The starting design is a nanobody that sits against the strands and neighbouring loops of an SH3 domain-containing protein from Ascaridoidea.

Target sequence: MMTSSENNTSNAEHEIRNDDKTKQICRVLYDFNANADDEITIKAGDCVIIEGRINDDWLYGYTISDKSKTGRFPTTYVTQ

Starting nanobody: EVQLVESGGGLVQAGGSLRLSCVASGIIVSLNRLAWYRQPPGNERDWVATIKGGIIWYADSVKGRFTVSRDNAKNTLYLQMNSLEPEDTATYYCWDFDNDIWGQGTLVTVSS

Structure prediction before any mutation:
């Protein structure tokens, strides 16, 4: 069953990743500065690709602007 | 050419354990961002875990039960799966983020 929750975030941006079957793209609402090695800094106005959920408070993924920025960030800081 | 080959899947009873292997060629396992994904029958692939350098991230559904490790001498990524549940039944894949290459998958079936 395909999840439909992500259709409203970036159907056009989905075309950027040619074989991403599980990823969703979300916009960053608020700046978050990494405070640990497993966190990434994200900036309001950027987009993130979400690989999955760590828990209620944290998502795992990376920024579109720099794919080397991989790690966790707060769930409430991005649109879903 | 980059290739990833998973193995170690099989039939196991609930509560049991399995270790999956992903043997890599064309990359160096310690340098790449590598992940485990799984696809339950009739469902989409779900993220399981990612390793990059010395850092590992786990999905909430497997944390505390699954462990990722590497053997650099064998250029192999492992997924140790403990306390298996029927809901863990899936084809398990390894994925190289950097080259966007998937393995062929290895089937894990957990019987109740």
């Amino acid at each position: 069953m395909m999840t439909s929750s992500e259709n409203n975030t970036s159907n056009a941006e989905h075309e950027i990743r040619n074989d991403d079957k599980t990823k969703q793209i979300c916009r960053v609402l608020y700046d978050f500065n990494a405070n640990a090695d497993d966190e990434i800094t994200i900036k309001a106005g950027d987009c993130v690709i979400i690989e999955g959920r760590i828990n209620d408070d944290w998502l795992y993924g990376y920024t579109i602007s720099d794919k080397s920025k991989t790690g966790r960030f707060p769930t409430t800081y991005v649109t879903q | 050419e980059v290739q990833l080959v998973e193995s170690g899947g099989g039939l196991v009873q609930a509560g049991g354990s399995l270790r999956l292997s992903c043997v890599a060629s064309g990359i160096i396992v310690s340098l790449n961002r590598l992940a485990w994904y799984r696809q339950p029958p009739g469902n989409e692939r779900d993220w399981v875990a990612t390793i990059k350098g010395g850092i590992i991230w786990y999905a909430d559904s497997v944390k505390g039960r699954f462990t990722v490790s590497r053997d650099n001498a064998k250029n192999t990524l492992y997924l140790q799966m403990n306390s298996l549940e029927p809901e863990d039944t899936a084809t398990y894949y390894c994925w190289d983020f950097d080259n966007d290459i998937w393995g062929q998958g290895t089937l894990v079936t957990v019987s109740s």

All structures and outcomes here are computed, not measured. Numbering runs sequentially along each chain and follows no antibody scheme.

The binder's framework residue W47 and CDR2 residues T50 and W57 gather around target Y60. Nearby, binder Y37 hydrogen-bonds to target E51, and R33 in CDR1 to target T70 and the K67 backbone. Binder D60 pairs its backbone with that of target R53 and I54, while F97 in CDR3 rests on target Y62. Each mutant is built from and compared with the baseline, the best design so far.

The first mutant is W57F+D100E. Binder W57 hydrogen-bonds to the backbone of target D38 and lies against D38, Y60, T70 and G71, while D100 in CDR3 has no lasting contact. The pair is predicted to reduce affinity and is dropped. No reliable pose emerges. Phenylalanine lacks tryptophan's ring NH and some of its surface, which may explain the loss.

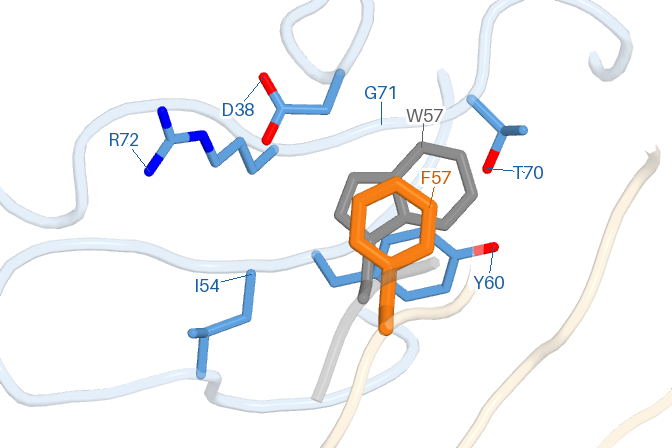
W57F is shown with the old side chain gray, the new one orange, and target D38, I54, Y60, T70, G71 and R72 blue. In every panel, a dashed line is a polar contact in that particular model; a bond that most other predictions lack is treated as absent in the text.

I55T+D100E pairs the same CDR3 swap with one at CDR2's I55, which leans on target D37 and D38. Predicted binding improves, making this the baseline. T55 keeps the D38 contact, and E100 grazes target K23 and K67. As the pose shifts, binder W47 meets target R53, and binder D60 trades its salt bridge and backbone bond with R53 for a hydrogen bond to target N55. Polar threonine may suit the acidic loop, and glutamate may reach the lysines better, but neither swap can be credited alone.

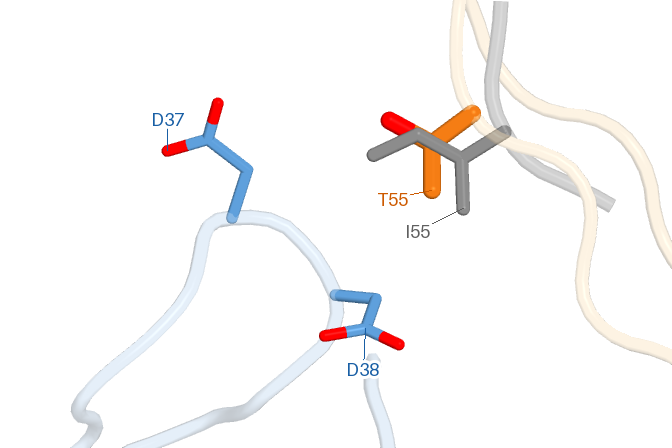
I55T is shown beside target D37 and D38.

E100A removes the binder carboxylate that just reaches target K23 and K67. In the model it appears to impair binding severely, so E100 stays. The mutant cannot be placed with confidence. Such light contacts hardly explain so large a loss, although longer-range attraction between an acidic side chain and the lysines could contribute.

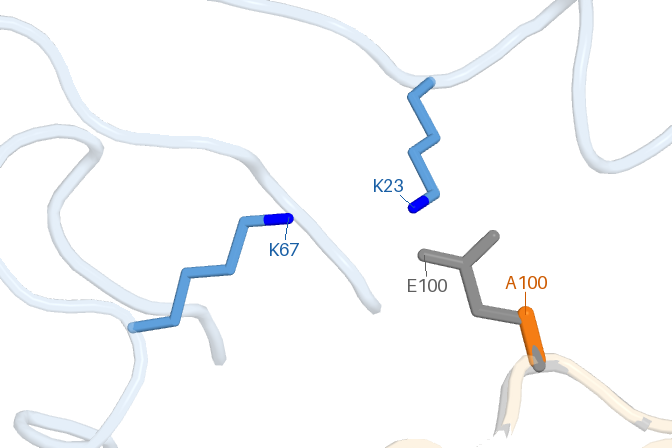
E100A is laid onto the baseline pose near target K23 and K67.

W57Y+F97L alters two binder aromatics: W57, bonded to the backbone of target D38, and F97, lying against target Y62 and K67. The computed call is strongly unfavorable, and the baseline stands. With no dependable pose, the cause is uncertain, but tyrosine may be unable to match tryptophan's shape and hydrogen-bond geometry.

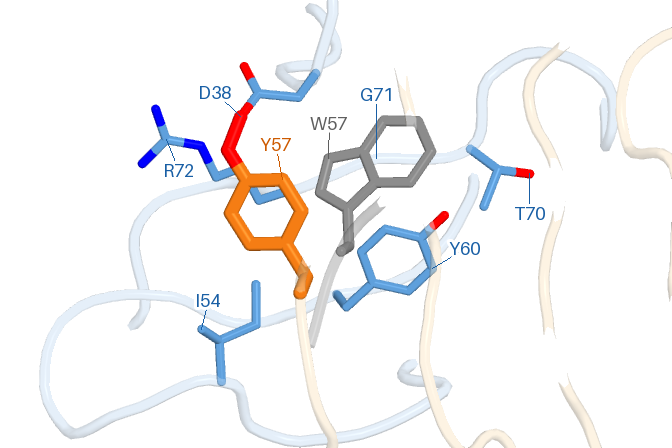
W57Y is shown among target D38, Y60, T70 and G71.

T50S+G54K changes CDR2 at T50, which now presses on target Y60 without a hydrogen bond, and at G54, which has no steady partner. Binding-wise, the mutant is predicted to be improved, and both swaps carry forward. S50 keeps the packing and hydrogen-bonds to Y60, and binder R33 also gains a bond to that tyrosine. K54 finds no steady partner either. Losing a methyl group may let the polar groups settle around Y60, though lysine's charge could also matter.

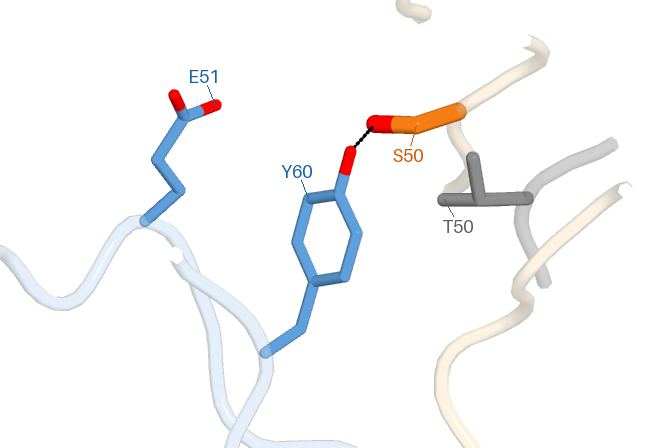
T50S is shown with target E51 and Y60.

S50L+W57R replaces two binder residues that touch target Y60, one hydrogen-bonded to it and the other to the D38 backbone. If the binder takes on these swaps, its engagement is expected to be greatly impaired, so neither is kept. No convincing pose is found. Leucine may crowd Y60, and flexible, charged arginine is probably a poor substitute for a broad ring.

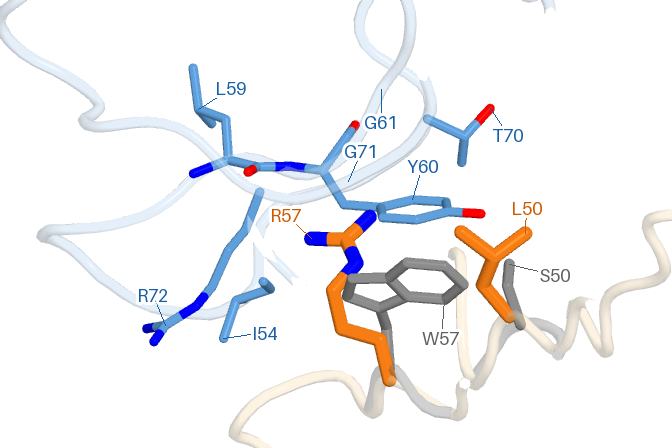
S50L+W57R is laid onto the baseline pose by target I54, Y60, T70 and R72.

S50A+Y58N removes the binder hydroxyl bonded to target Y60 and changes CDR2's Y58, which brushes target I54. The pair is predicted to roughly preserve affinity, leaving the baseline in place. A50 still sits against Y60, and N58 still brushes I54. The serine's hydrogen bond therefore looks dispensable, and small size may matter more.

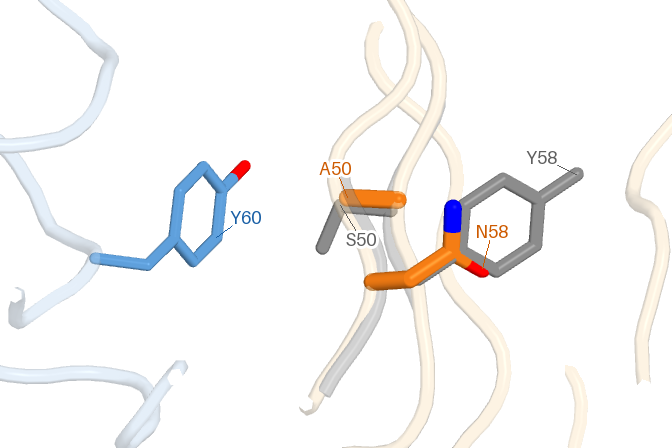
S50A+Y58N is shown with target Y60.

A59V enlarges a CDR2 residue in faint contact with target R53 and I54. Modelled binding after this swap is greatly improved, and V59 joins the baseline. Valine touches the same residues just as lightly, while the pose shifts and binder W47 loses its contact with R53. The contacts do not explain the gain, though the branched side chain might adjust how the binder seats against this strand.

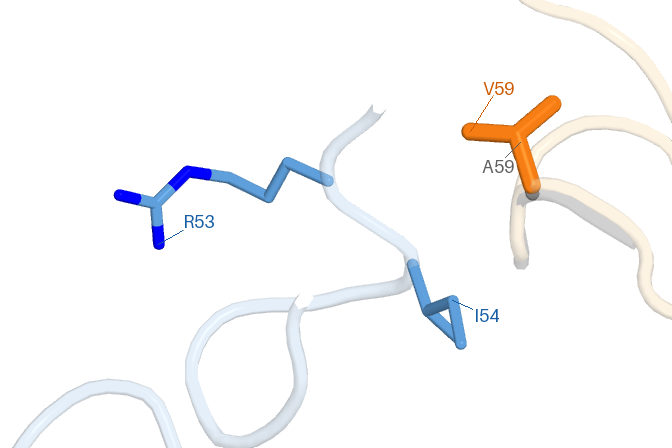
A59V is shown beside target R53 and I54.

Y58F takes the hydroxyl off the binder tyrosine that skims target I54. It appears to have little effect on predicted binding and is not adopted. The pose moves, but F58 skims I54 as before. Together with the earlier asparagine, this suggests that the target asks little of this side chain.

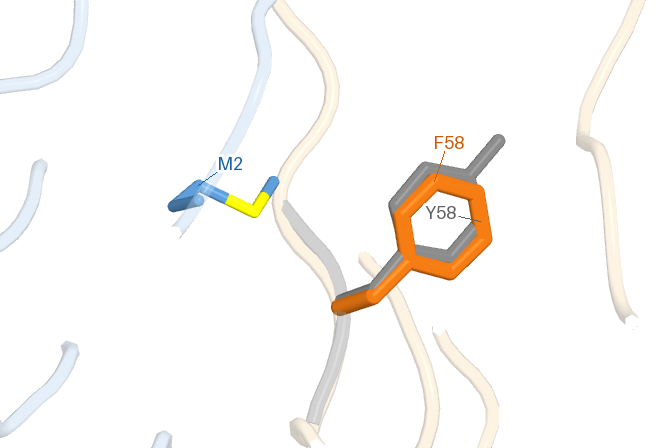
Y58F is shown near target M2, with the old binder laid onto the new pose.

S50T+F97S changes the binder serine bonded to target Y60 and the ring resting on target Y62 and K67. The computed call is neutral, so the baseline holds. T50 touches Y60 without a hydrogen bond, and S97 only grazes target E51 and K67. Binder R33 loses its salt bridge to E51 and its bond to Y60 but settles against Y62, which may partly compensate.

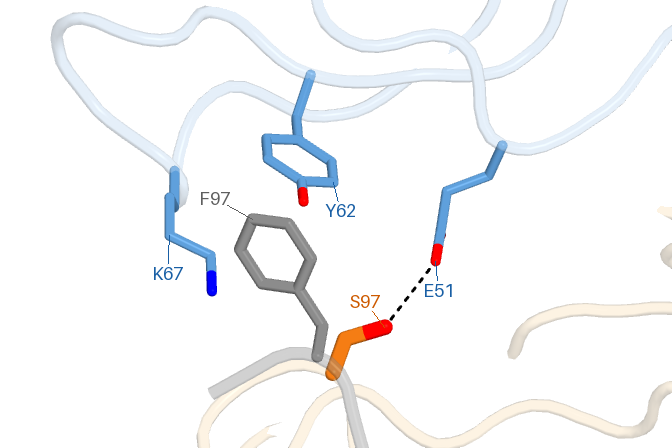
F97S is shown with target E51, Y62 and K67.

In R33Q+W57N, two amides replace long-reaching binder side chains. R33 forms a salt bridge with target E51 and hydrogen-bonds to Y60 and T70, while W57 spans target D38, Y60, T70 and G71. Binding-wise, the mutant is predicted to be badly impaired and is set aside. It has no trustworthy pose. The lost charge, the lost aromatic surface or both could be responsible.

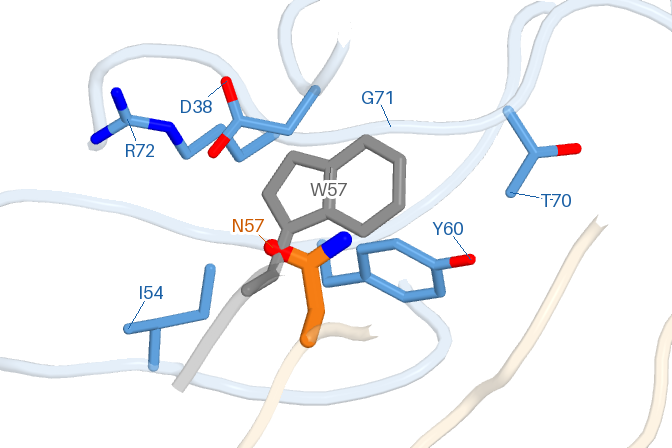
W57N is shown among target D38, Y60, T70 and G71.

S50F+K52Y puts rings into CDR2, where S50 bonds to target Y60 and K52 to the backbone of target S68. With these swaps, engagement is expected to be far weaker, and the baseline is retained. The model cannot settle on a pose. Phenylalanine may be too bulky beside Y60, and tyrosine may fail to replace the lysine's bond.

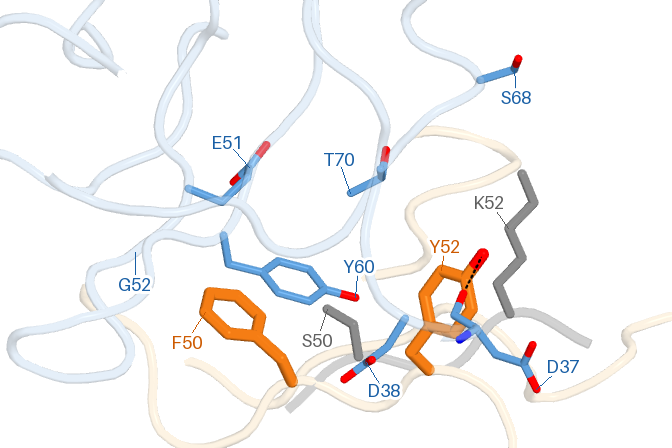
S50F+K52Y is shown with target D38, E51, Y60, S68 and T70.

I28P+F97W changes CDR1's I28, which has no stable target contact, and enlarges the binder ring on target Y62 and K67. The pair is predicted to reduce affinity and is discarded. W97 hydrogen-bonds to target E51 and lies against E51 and Y62, but the pose shifts and binder R33 loses its bond to target Y60. The larger ring may disturb the arginine, or proline may distort CDR1.

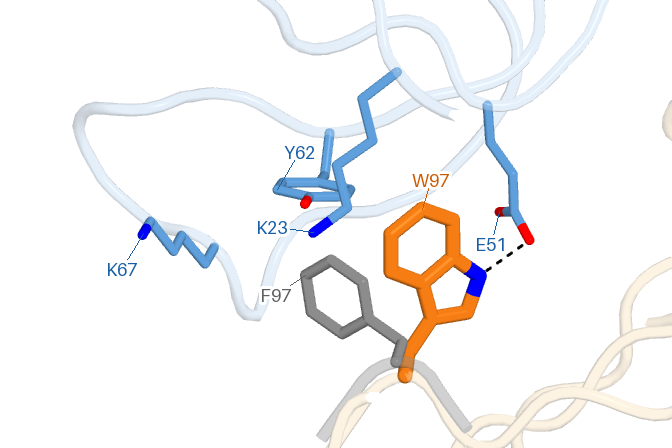
F97W is shown with target K23, E51, Y62 and K67.

R33Y+S50F replaces the binder arginine linking target E51, Y60 and T70, along with the serine bonded to Y60. Predicted binding is sharply reduced, so both swaps are left behind. No clear pose results. Two added rings could overfill the space around Y60 while removing its polar partners.

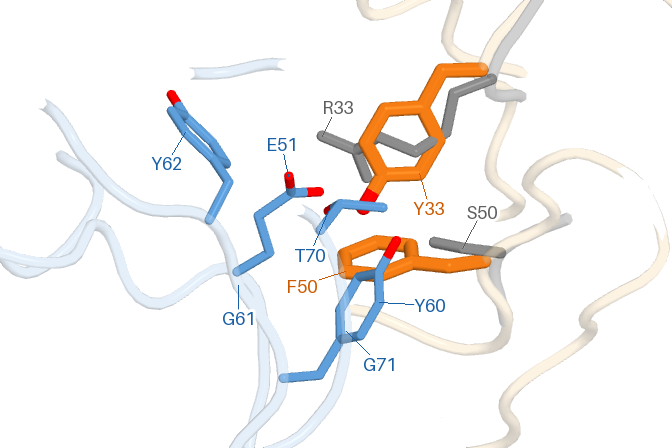
R33Y+S50F is laid onto the baseline pose by target E51, Y60, Y62 and T70.

F97A strips away the binder ring that covers target Y62 and K67. It appears to leave modelled binding about the same, and the baseline keeps F97. A97 only just reaches K67, and binder R33 loses its hydrogen bond to target T70. In line with the serine tried here, the ring seems to contribute less than its contacts suggest.

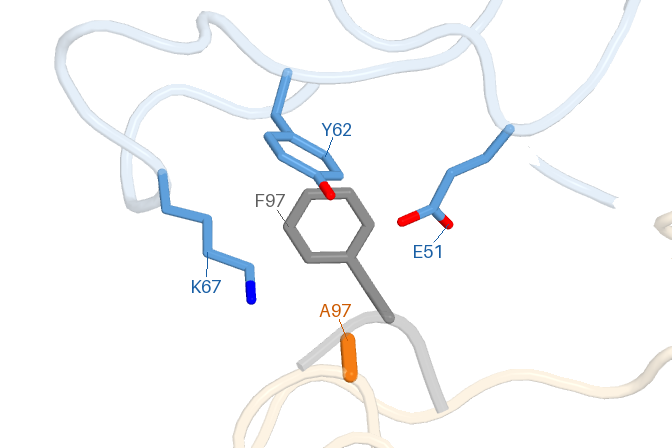
F97A is shown with target E51, Y62 and K67.

R33L+W57Y swaps out the binder's salt bridge to target E51 and the tryptophan lying between target D38 and Y60. The computed call is strongly unfavorable, and the mutant is rejected. Its placement is uncertain. Leucine cannot make arginine's polar contacts, and tyrosine may again fit poorly, but their effects cannot be separated.

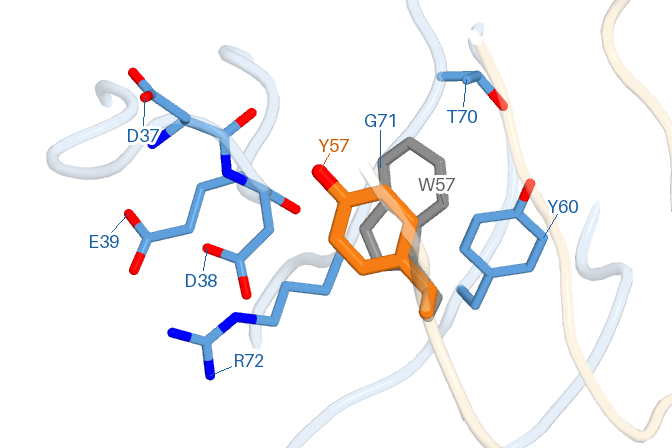
W57Y is laid onto the baseline pose among target D38, Y60, T70 and G71.

The best design overall carries T50S+G54K+I55T+A59V+D100E. It is predicted to bind far better than the start, and its interface is modelled with confidence.

Final nanobody: EVQLVESGGGLVQAGGSLRLSCVASGIIVSLNRLAWYRQPPGNERDWVASIKGKTIWYVDSVKGRFTVSRDNAKNTLYLQMNSLEPEDTATYYCWDFDNEIWGQGTLVTVSS

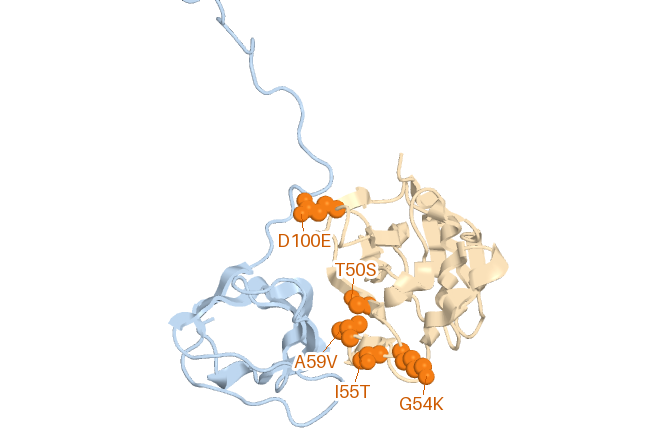
The final complex is shown with the target pale blue, the binder pale orange and the side chains that differ from the start as orange spheres.

For this target, the predictions favor a binder built around target Y60. Binder W47 and W57 supply broad aromatic surfaces, with W57 also bonding to the target's D38 backbone, and binder R33 links target E51, Y60 and T70. Every mutant that replaces W57 or R33 fares worse, although each carries a second swap. Binder Y37, K52 and D60 add hydrogen bonds around this core, but their individual worth is untested.

The predictions also favor a small residue at binder position 50, where serine, alanine and threonine all fit, along with valine at 59 and an acidic residue at 100. T55 and K54 are compatible with better predicted binding without being shown to cause it. Position 58 is tolerant, and 97 can shrink at little cost. The changes to avoid are alanine at 100 and, on the evidence of paired swaps, bulk at 50, the I28P+F97W combination and the loss of W57 or R33.